Q: The target is the bacterial large ribosomal subunit protein bL27, and the binder is a nanobody of 114 residues, each chain numbered sequentially from its first residue as shown.
Target sequence: MATKKGGGTSGNGRKSNPKYLGNKKSDGERVKPGNIIVRQKGSKILSGEGTGMGKDFTIYAVEEGFVSFKSNVYNGKKSVLIKKRDL
Starting binder sequence: DVQLQESGGGLVQAGGSLRLSCAASGSIDSLNVVGWWRQAPGKEREFVARIDAFGSIYLADSVKGRFTISIDSAENTLALQMNRLKPEDTAVYYCFAIDGPLYWGQGTQVTVSS

The two are predicted to dock like this:
Amino acid sequence: MATKKGGGTSGNGRKSNPKYLGNKKSDGERVKPGNIIVRQKGSKILSGEGTGMGKDFTIYAVEEGFVSFKSNVYNGKKSVLIKKRDL
Amino acid sequence: DVQLQESGGGLVQAGGSLRLSCAASGSIDSLNVVGWWRQAPGKEREFVARIDAFGSIYLADSVKGRFTISIDSAENTLALQMNRLKPEDTAVYYCFAIDGPLYWGQGTQVTVSS
């Protein structure tokens, strides 16, 4: 029993890919075009202004600016966008 | 490596229109993000427009309402339709793609005279 429970992380474990998942940039962080902002397995976070989503749902910056995560968009999902900053 | 080739640049009078095209070495529908940047002489590169992998379009404020970006899947090209051109639009226009790394084309000159 190769440990579908507890030993191996199989089963559920198409397991989130910890070295690739998550926000690579925090809210308010400065980015440049081409930077990865989010790696995710599905479109849990949507792409907003100043960003673009790749085929694997990675969200990239296409403008220089500051990352902003907004909740309460359309169906409650978060979006990420790039704000032009005055500071 | 993704190879990108722009075409359609030229000289046009203010108020006129131009259509730029960008051919990619592989299927353009297979790329993650595609779009256009421009660089005027002596200035920094400026974002113009992009289409992402899901067809979502984003244009810079400076060109909204005047430029349209599209993919022609049948011709395997990315297009930029530029209307109501202004002298400030004078630049070398670069096609770009994000497919892991960021790739750029060689550029095509657009000159808008008054």
Where does the binder sit, and what holds it there?

A: All structures and binding effects discussed here are computed predictions, not laboratory measurements. The modelled site is a strand running from Thr51 to Gly54 of the target, a neighboring strand with Phe57, Thr58, Tyr60 and Ala61, and nearby loops including Pro33, Gly34, Arg39, Glu49, Lys55 and Glu63. Much of it is glycine and exposed backbone. In the binder, CDR2 does much of the work: Asp52 hydrogen-bonds to the backbone of target Met53, Ala53 pairs backbone to backbone with the same residue, Phe54 covers Met53 and Phe57, and Tyr58 lies against Glu49. From CDR1, Asn32 bonds to the backbone of Lys55 and Val33 touches Gly52. From CDR3, Ile98 meets Tyr60. A mutant replaces the parent sequence only if it outperforms it.

Q: Take Phe54Ile+Ile98Arg, one substitution in CDR2 and one in CDR3. How does this mutant fare?

A: It is predicted to be strongly deleterious. Phe54 covers target Met53 and Phe57, and Ile98 rests on Tyr60; in the mutant, neither new side chain has a reliable placement. Putting a charge where a greasy side chain met Tyr60 may contribute, but the two changes can't be separated.

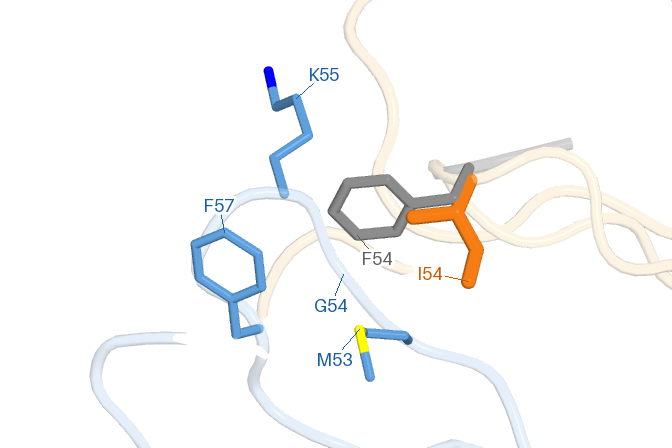
Phe54Ile near target residues Met53, Gly54, Lys55 and Phe57, with the old side chain gray, the new one orange and the target blue. Here and below, any dashes link polar atoms that lie close in one sampled model; the description keeps to bonds found in a majority of the models.

Q: What about Tyr58Arg+Ile98Trp, which changes the end of CDR2 and the same CDR3 position?

A: This mutant underperforms by a wide margin in silico. The parent's Tyr58 packs against target Glu49 and its Ile98 against Tyr60, and the model is unsure of both replacements. Arginine's charge is opposite to that of Glu49, yet that doesn't rescue the pair. The contacts don't say which substitution does the harm.

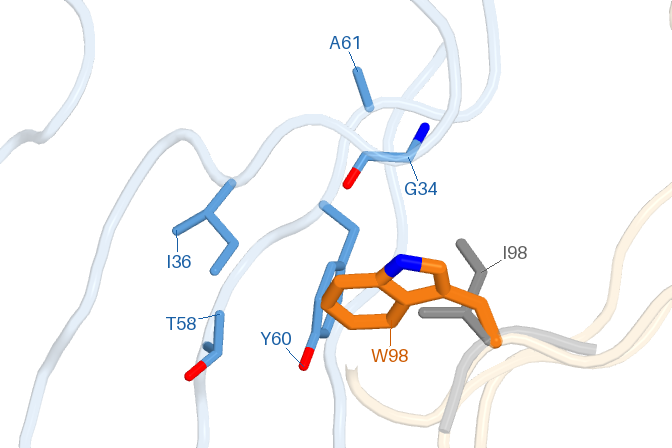
Ile98Trp laid onto the parent pose, near target residues Gly34, Ile36, Thr58, Tyr60 and Ala61.

Q: And Asp52Phe+Phe54Tyr+Tyr58Ile, three substitutions within CDR2?

A: The prediction is again strongly deleterious. Asp52 touches target Gly52 and Met53 and hydrogen-bonds to the Met53 backbone, while Phe54 and Tyr58 cover Met53, Phe57 and Glu49. No dependable arrangement replaces these contacts. Phenylalanine's side chain cannot make the hydrogen bond of Asp52, a likely part of the loss, though three changes came together.

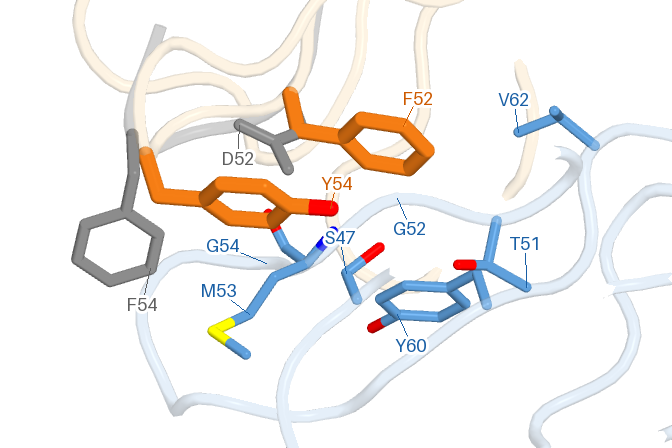
Asp52Phe and Phe54Tyr laid onto the parent pose, near target residues Gly52, Met53, Gly54 and Tyr60.

Q: How does Asn32Tyr+Asp52Tyr do, with an aromatic ring entering both CDR1 and CDR2?

A: Far worse than the parent sequence, by prediction. Asn32 packs on target Gly54 and bonds to the Lys55 backbone, and Asp52 bonds to the Met53 backbone. Both side chains are small and polar, so two bulky rings probably fit poorly here; the model settles on no trustworthy pose for either.

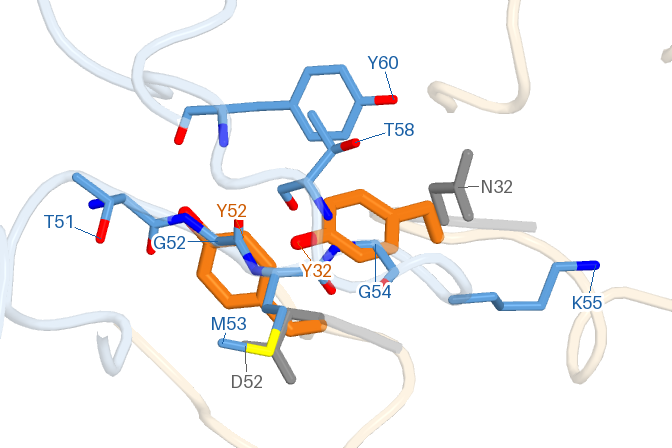
Asn32Tyr and Asp52Tyr laid onto the parent pose, near target residues Gly52, Met53, Gly54 and Lys55.

Q: Now Leu31Ile+Val33Ile, two conservative substitutions in CDR1. Does such a small change register?

A: Yes: the mutant outperforms the parent sequence in silico and becomes the new parent. Leu31 had only a marginal contact with target Lys55, and Ile31 has no lasting one. At position 33, valine touched Gly52 alone, whereas isoleucine also reaches Met53, Tyr60 and Val62. The larger greasy side chain plausibly explains the gain, although the two were not tested apart.

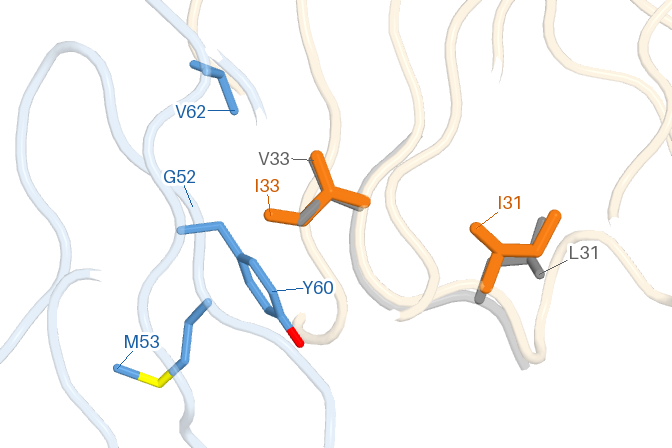
Leu31Ile and Val33Ile near target residues Gly52, Met53, Tyr60 and Val62.

Q: Next is a single substitution, Ala53Gly in CDR2. What does losing one methyl group do?

A: It is predicted to be strongly deleterious. Ala53 pairs backbone to backbone with target Met53 and packs on Gly54 and Lys55; with glycine, the model gives no dependable interface there. Glycine lacks the side chain that makes the packing and is more flexible, which may be why so small a change costs so much.

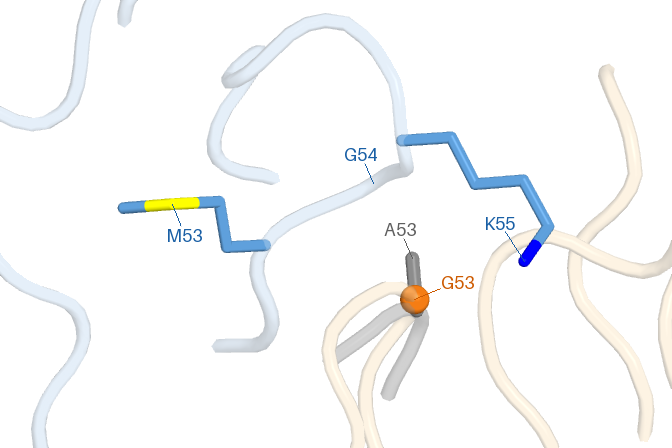
Ala53Gly near target residues Met53, Gly54 and Lys55.

Q: Asn32Ser+Phe96Tyr pairs a shorter polar residue in CDR1 with an added hydroxyl in CDR3. What is the verdict?

A: The mutant falls far behind the parent sequence in silico. Asn32 holds the Lys55 backbone and packs on Gly54 of the target, while Phe96 lies against Val62. Neither replacement is placed with confidence. Serine is shorter than asparagine and may not reach as well, but Phe96Tyr could equally be involved.

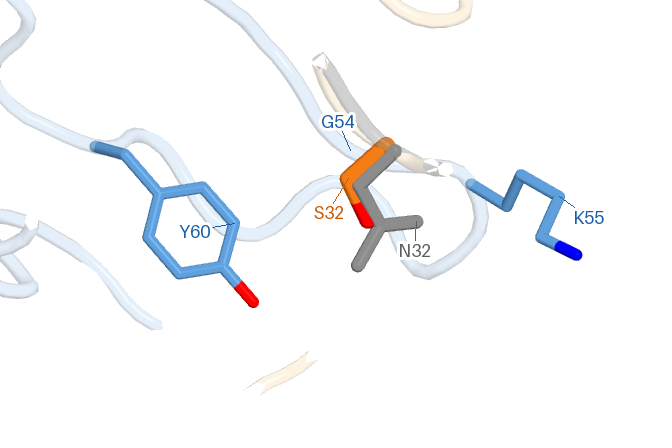
Asn32Ser laid onto the parent pose, near target residues Gly54, Lys55 and Tyr60.

Q: Ser30Asp+Phe54Met+Tyr58Gln touches CDR1 once and CDR2 twice. Where does it land?

A: It is predicted to be beneficial, and all three substitutions are carried forward. Met54 keeps target Met53 and Phe57 and adds Lys55. Gln58 gives up Tyr58's packing on Gly50, Val62 and Glu63 and its hydrogen bond to Glu63, but keeps Glu49 and gains a bond to the Gly50 backbone. Residue 30 loses its backbone hydrogen bond to Lys55, keeping only slight contact. The binder's Asp61 now also sits near the like-charged Glu49. With gains and losses mixed, the contacts don't show which change helps.

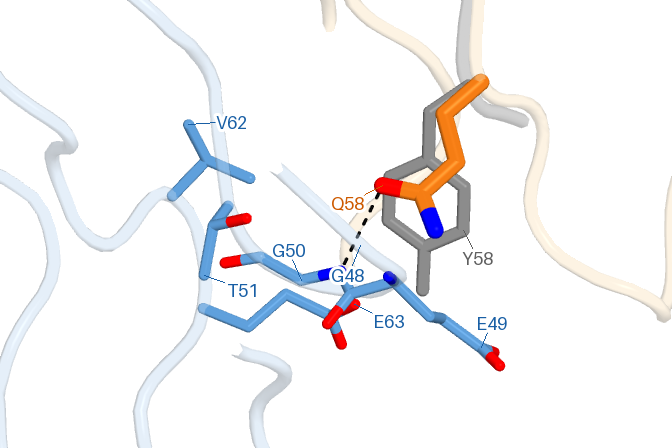
Tyr58Gln near target residues Gly48, Glu49, Gly50, Val62 and Glu63.

Q: With Ile33 now in the parent sequence, what happens in Ile33Phe+Ala53Val, where both side chains grow?

A: The mutant is predicted to be strongly deleterious. Ile33 packs on target Gly52, Met53, Tyr60 and Val62, and Ala53 pairs with Met53 while touching Gly54 and Lys55. The model can't place either larger side chain reliably. Crowding is a reasonable inference, with no way to divide the blame.

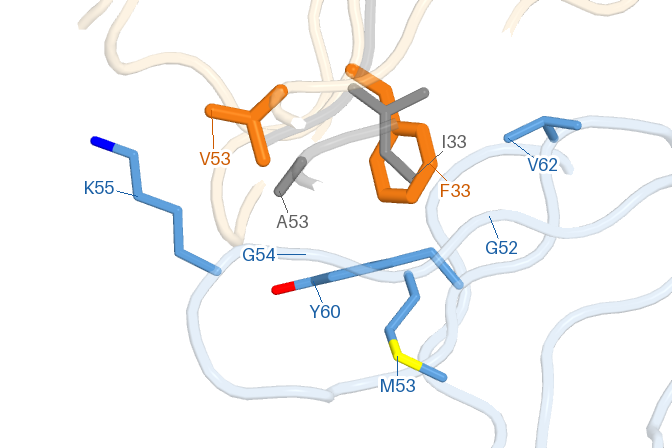
Ile33Phe and Ala53Val near target residues Gly52, Met53, Gly54, Tyr60 and Val62.

Q: Asp52Ser changes the CDR2 acid by itself. Can a small polar residue stand in?

A: Not according to the prediction: this mutant underperforms severely in silico. Asp52 packs on target Gly52 and Met53 and bonds to the Met53 backbone, and Ser52 has no trustworthy placement. Serine is polar too, but shorter and uncharged, which probably weakens its hold. Here the loss belongs to position 52 alone.

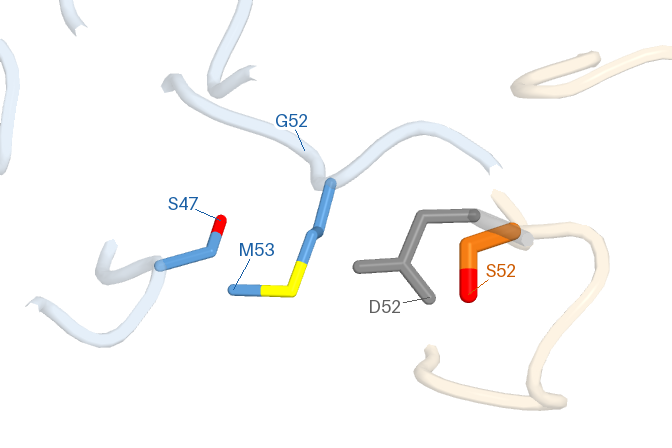
Asp52Ser laid onto the parent pose, near target residues Ser47, Gly52 and Met53.

Q: What of Asp52Gly+Gln58Tyr, which removes the acid's side chain and restores the original tyrosine at 58?

A: It is predicted to be far worse than the parent sequence. The Asp52 contacts with target Gly52 and Met53 are no longer supported, nor are Gln58's packing on Glu49 and its bond to the Gly50 backbone. Glycine has no side chain to hold Met53, a likely contributor, while the effect of Tyr58 stays hidden.

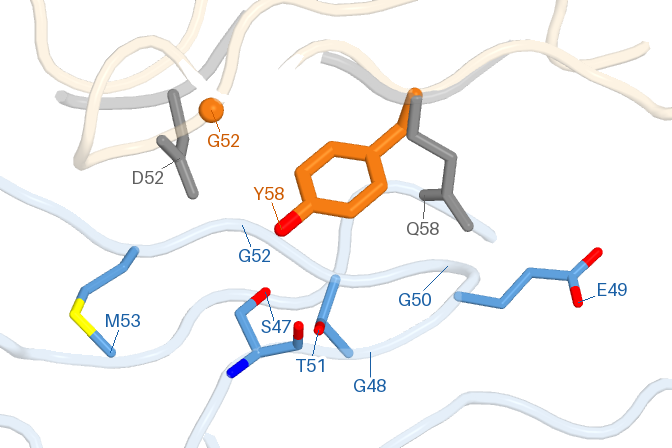
Gln58Tyr and Asp52Gly laid onto the parent pose, near target residues Glu49, Gly50, Gly52 and Met53.

Q: Asn32Asp+Arg50Leu+Asp52Met alters one CDR1 and two CDR2 positions. Does the interface hold?

A: A pose survives, but the mutant is predicted to be deleterious. Asp32 keeps the packing on target Gly54 and the bond to the Lys55 backbone. Leu50 loses Arg50's bond to the Thr51 backbone and its packing on Gly52, and Met52 still packs but loses the bond to the Met53 backbone. Ala53 also loses its backbone pairing with Met53. Gln58 gains hydrogen bonds to Ser47 and Gly48, evidently not enough. Swapping polar side chains for greasy ones at 50 and 52 likely costs these bonds, though their separate shares are unknown.

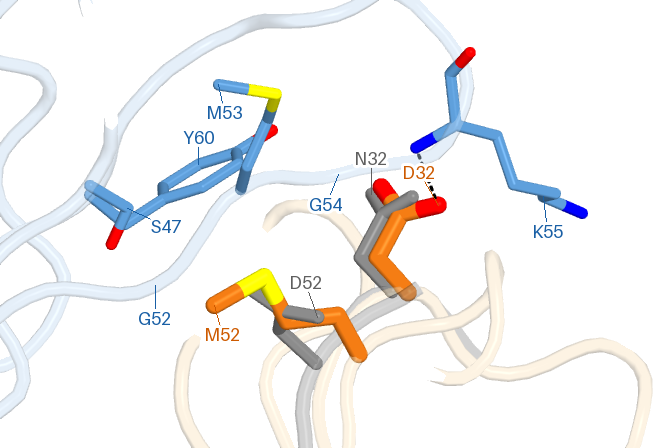
Asn32Asp and Asp52Met near target residues Gly52, Met53, Gly54 and Lys55.

Q: Gly100Glu, in CDR3, adds a charged side chain where there was none. What follows?

A: This single substitution is predicted to be beneficial and joins the parent sequence. Gly100 had no lasting contact. Glu100 forms a salt bridge with target Arg39, hydrogen-bonds to Tyr60 and packs on Ile36 and Tyr60. Ile98 also picks up Val62, while Arg50 loses its packing on Gly52. The opposite charges of Glu100 and Arg39 offer a natural explanation.

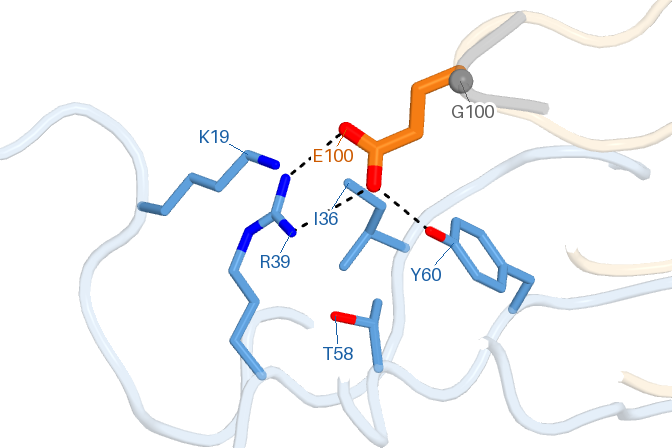
Gly100Glu near target residues Lys19, Ile36, Arg39, Thr58 and Tyr60.

Q: Ala53Gly comes back in a triple mutant, Ala53Gly+Ile98Leu+Leu102Val, with two greasy swaps in CDR3. How does it rank?

A: Far below the parent sequence in silico. Gly53 retains the backbone pairing with target Met53 but loses the packing on Gly54 and Lys55. Leu98 keeps Gly34 and Tyr60 but drops Val62, and Val102 has only a faint contact where Leu102 packed on Pro33. Reduced greasy contact is a plausible cause, spread over three positions.

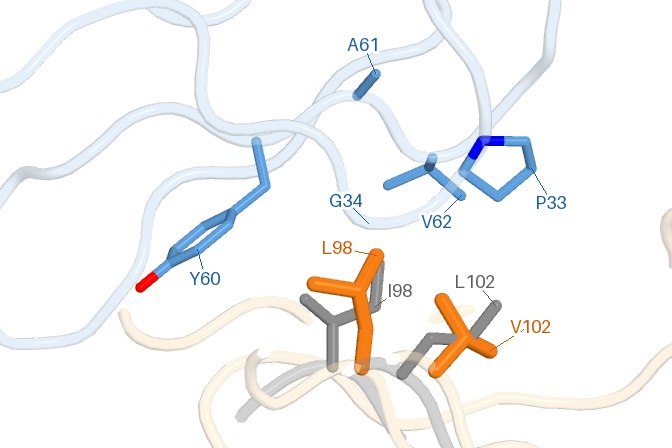
Ile98Leu and Leu102Val near target residues Pro33, Gly34, Tyr60 and Val62.

Q: And the same mutant with Leu102 left in place, Ala53Gly+Ile98Leu?

A: It is still predicted to be deleterious, but less severely than the triple mutant. The losses at 53 and 98 are the same: packing on target Gly54 and Lys55, and on Val62. The only difference between the two mutants is residue 102, so Leu102Val appears to add harm of its own, in keeping with valine's smaller size against Pro33.

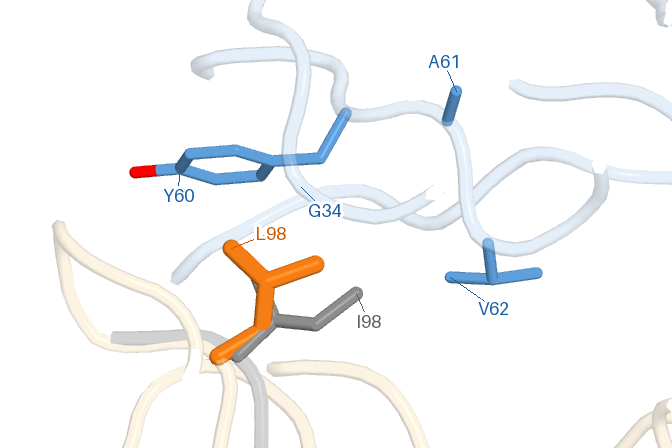
Ile98Leu near target residues Gly34, Tyr60, Ala61 and Val62.

Q: What does Asp30Asn+Ile33Thr+Leu102Val do, with two CDR1 changes and one in CDR3?

A: It underperforms heavily in silico. Asp30 makes only slight contact with target Lys55, but Ile33 packs on Gly52, Tyr60 and Val62, and Leu102 on Pro33. All three replacements lack a dependable pose. Threonine is smaller and more polar than isoleucine, a probable handicap in a greasy spot, though not an isolated one.

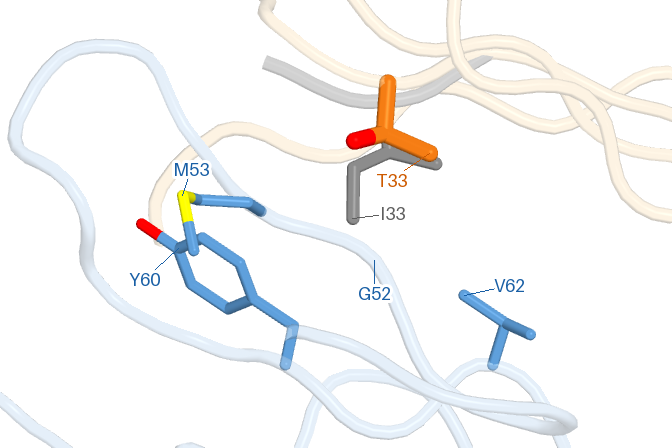
Ile33Thr laid onto the parent pose, near target residues Gly52, Met53, Tyr60 and Val62.

Q: Ile33Thr appears again in Asp29Ser+Ile33Thr+Asp52Leu. Is the result any different?

A: No, this mutant too is predicted to be strongly deleterious. Asp29 hydrogen-bonds to target Lys55 through its backbone, Ile33 packs on Gly52, Tyr60 and Val62, and Asp52 holds the Met53 backbone. None of this is confidently retained. Leucine cannot supply the hydrogen bond of Asp52, which probably matters, but the three effects stay entangled.

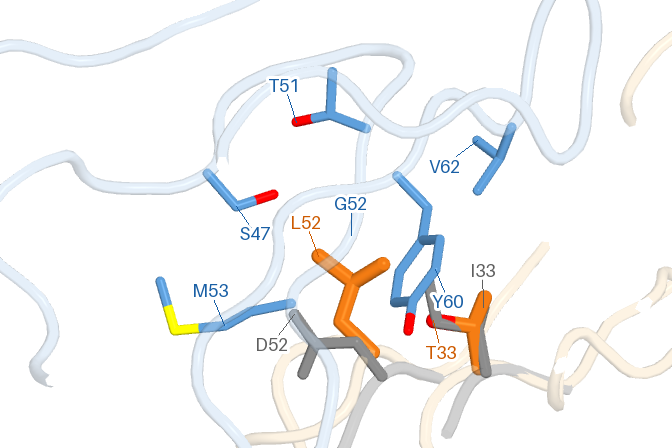
Ile33Thr and Asp52Leu laid onto the parent pose, near target residues Gly52, Met53, Tyr60 and Val62.

Q: Asp52Asn+Phe96Arg+Leu102Met includes the closest relative of aspartate in shape. Does that help?

A: The mutant still ranks far below the parent sequence by prediction. Asp52 bonds to the target's Met53 backbone and Leu102 packs on Pro33, while Phe96 has no steady contact in this parent. The model places none of the replacements reliably. Asparagine is similar in size but lacks the charge; whether that matters can't be told beside two CDR3 changes.

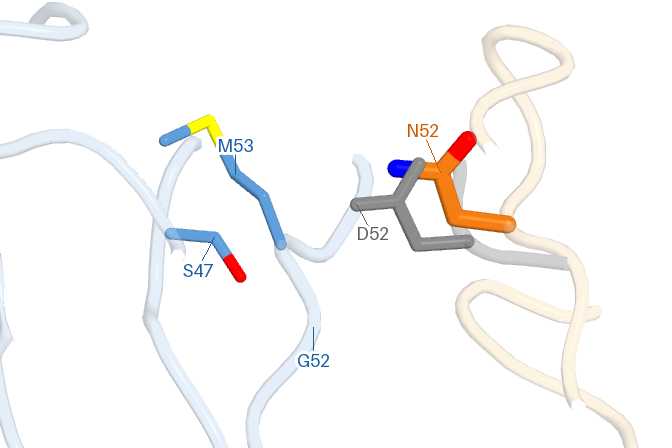
Asp52Asn laid onto the parent pose, near target residues Ser47, Gly52 and Met53.

Q: Asp30Tyr+Glu100Asp shortens the CDR3 acid and puts a ring in CDR1. How does it compare?

A: It is predicted to be deleterious. Asp100 keeps the salt bridge with target Arg39 but loses the hydrogen bond to Tyr60 and the packing on Ile36 and Tyr60. Tyr30, like Asp30, makes only slight contact with Lys55. The binder's Glu44 also comes near the like-charged Glu64. Aspartate's shorter side chain likely accounts for the lost contacts at 100, though Tyr30 may share in the outcome.

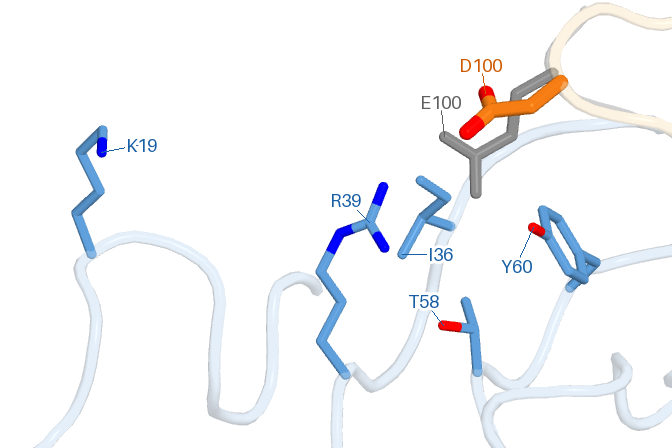
Glu100Asp near target residues Lys19, Ile36, Arg39, Thr58 and Tyr60.

Q: Which sequence is the overall best, then?

A: It is the parent sequence that came out of Gly100Glu. It carries Ser30Asp, Leu31Ile, Val33Ile, Phe54Met, Tyr58Gln and Gly100Glu, and is predicted to outperform the starting sequence by a large margin, with a confidently modelled interface.
Final binder sequence: DVQLQESGGGLVQAGGSLRLSCAASGSIDDINIVGWWRQAPGKEREFVARIDAMGSIQLADSVKGRFTISIDSAENTLALQMNRLKPEDTAVYYCFAIDEPLYWGQGTQVTVSS

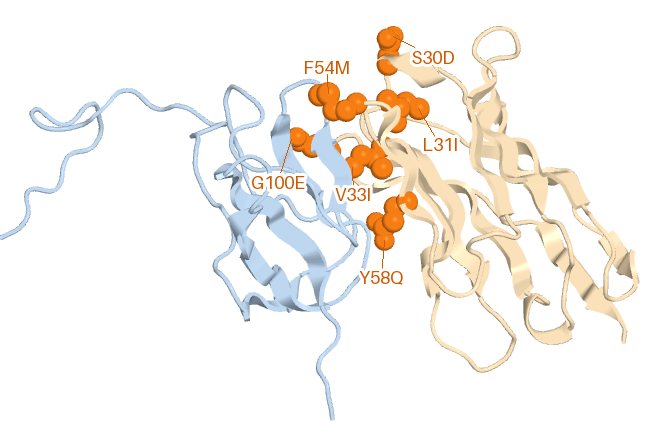
The whole final complex, with the target pale blue, the binder pale orange and the side chains that differ from the start shown as orange spheres.

Q: What does this target want from a binder?

A: The predictions favor a polar grip on the target's exposed backbone, flanked by well-fitted greasy contacts. Position 52 calls for aspartate, bonded to the Met53 backbone: every replacement tried sits in a losing mutant, and serine fails alone. Asparagine at 32 and arginine at 50 hold the Lys55 and Thr51 backbones, and their replacements also lose, though always in company. Position 53 favors alanine; glycine alone is harmful, and valine appears only in a losing pair.

Among greasy positions, 33 favors isoleucine against Gly52, Tyr60 and Val62, with phenylalanine and threonine found only in losing mutants. Position 98 favors isoleucine, since arginine, tryptophan and leucine all appear in mutants that lose. Leucine suits 102, against Pro33, and shortening it to valine seems to add harm. Methionine at 54 and glutamine at 58 belong to a successful trio, so their individual value is unproven. At 100, a glutamate that reaches both Arg39 and Tyr60 has the clearest support, because it improves the prediction by itself; aspartate keeps only the Arg39 contact, in a losing pair.

What the predictions advise against is losing the acid at 52, trimming the side chain at 53, and placing bulky or polar residues in the snug greasy spots at 33 and 98. Whether any of these sequences truly binds remains unknown.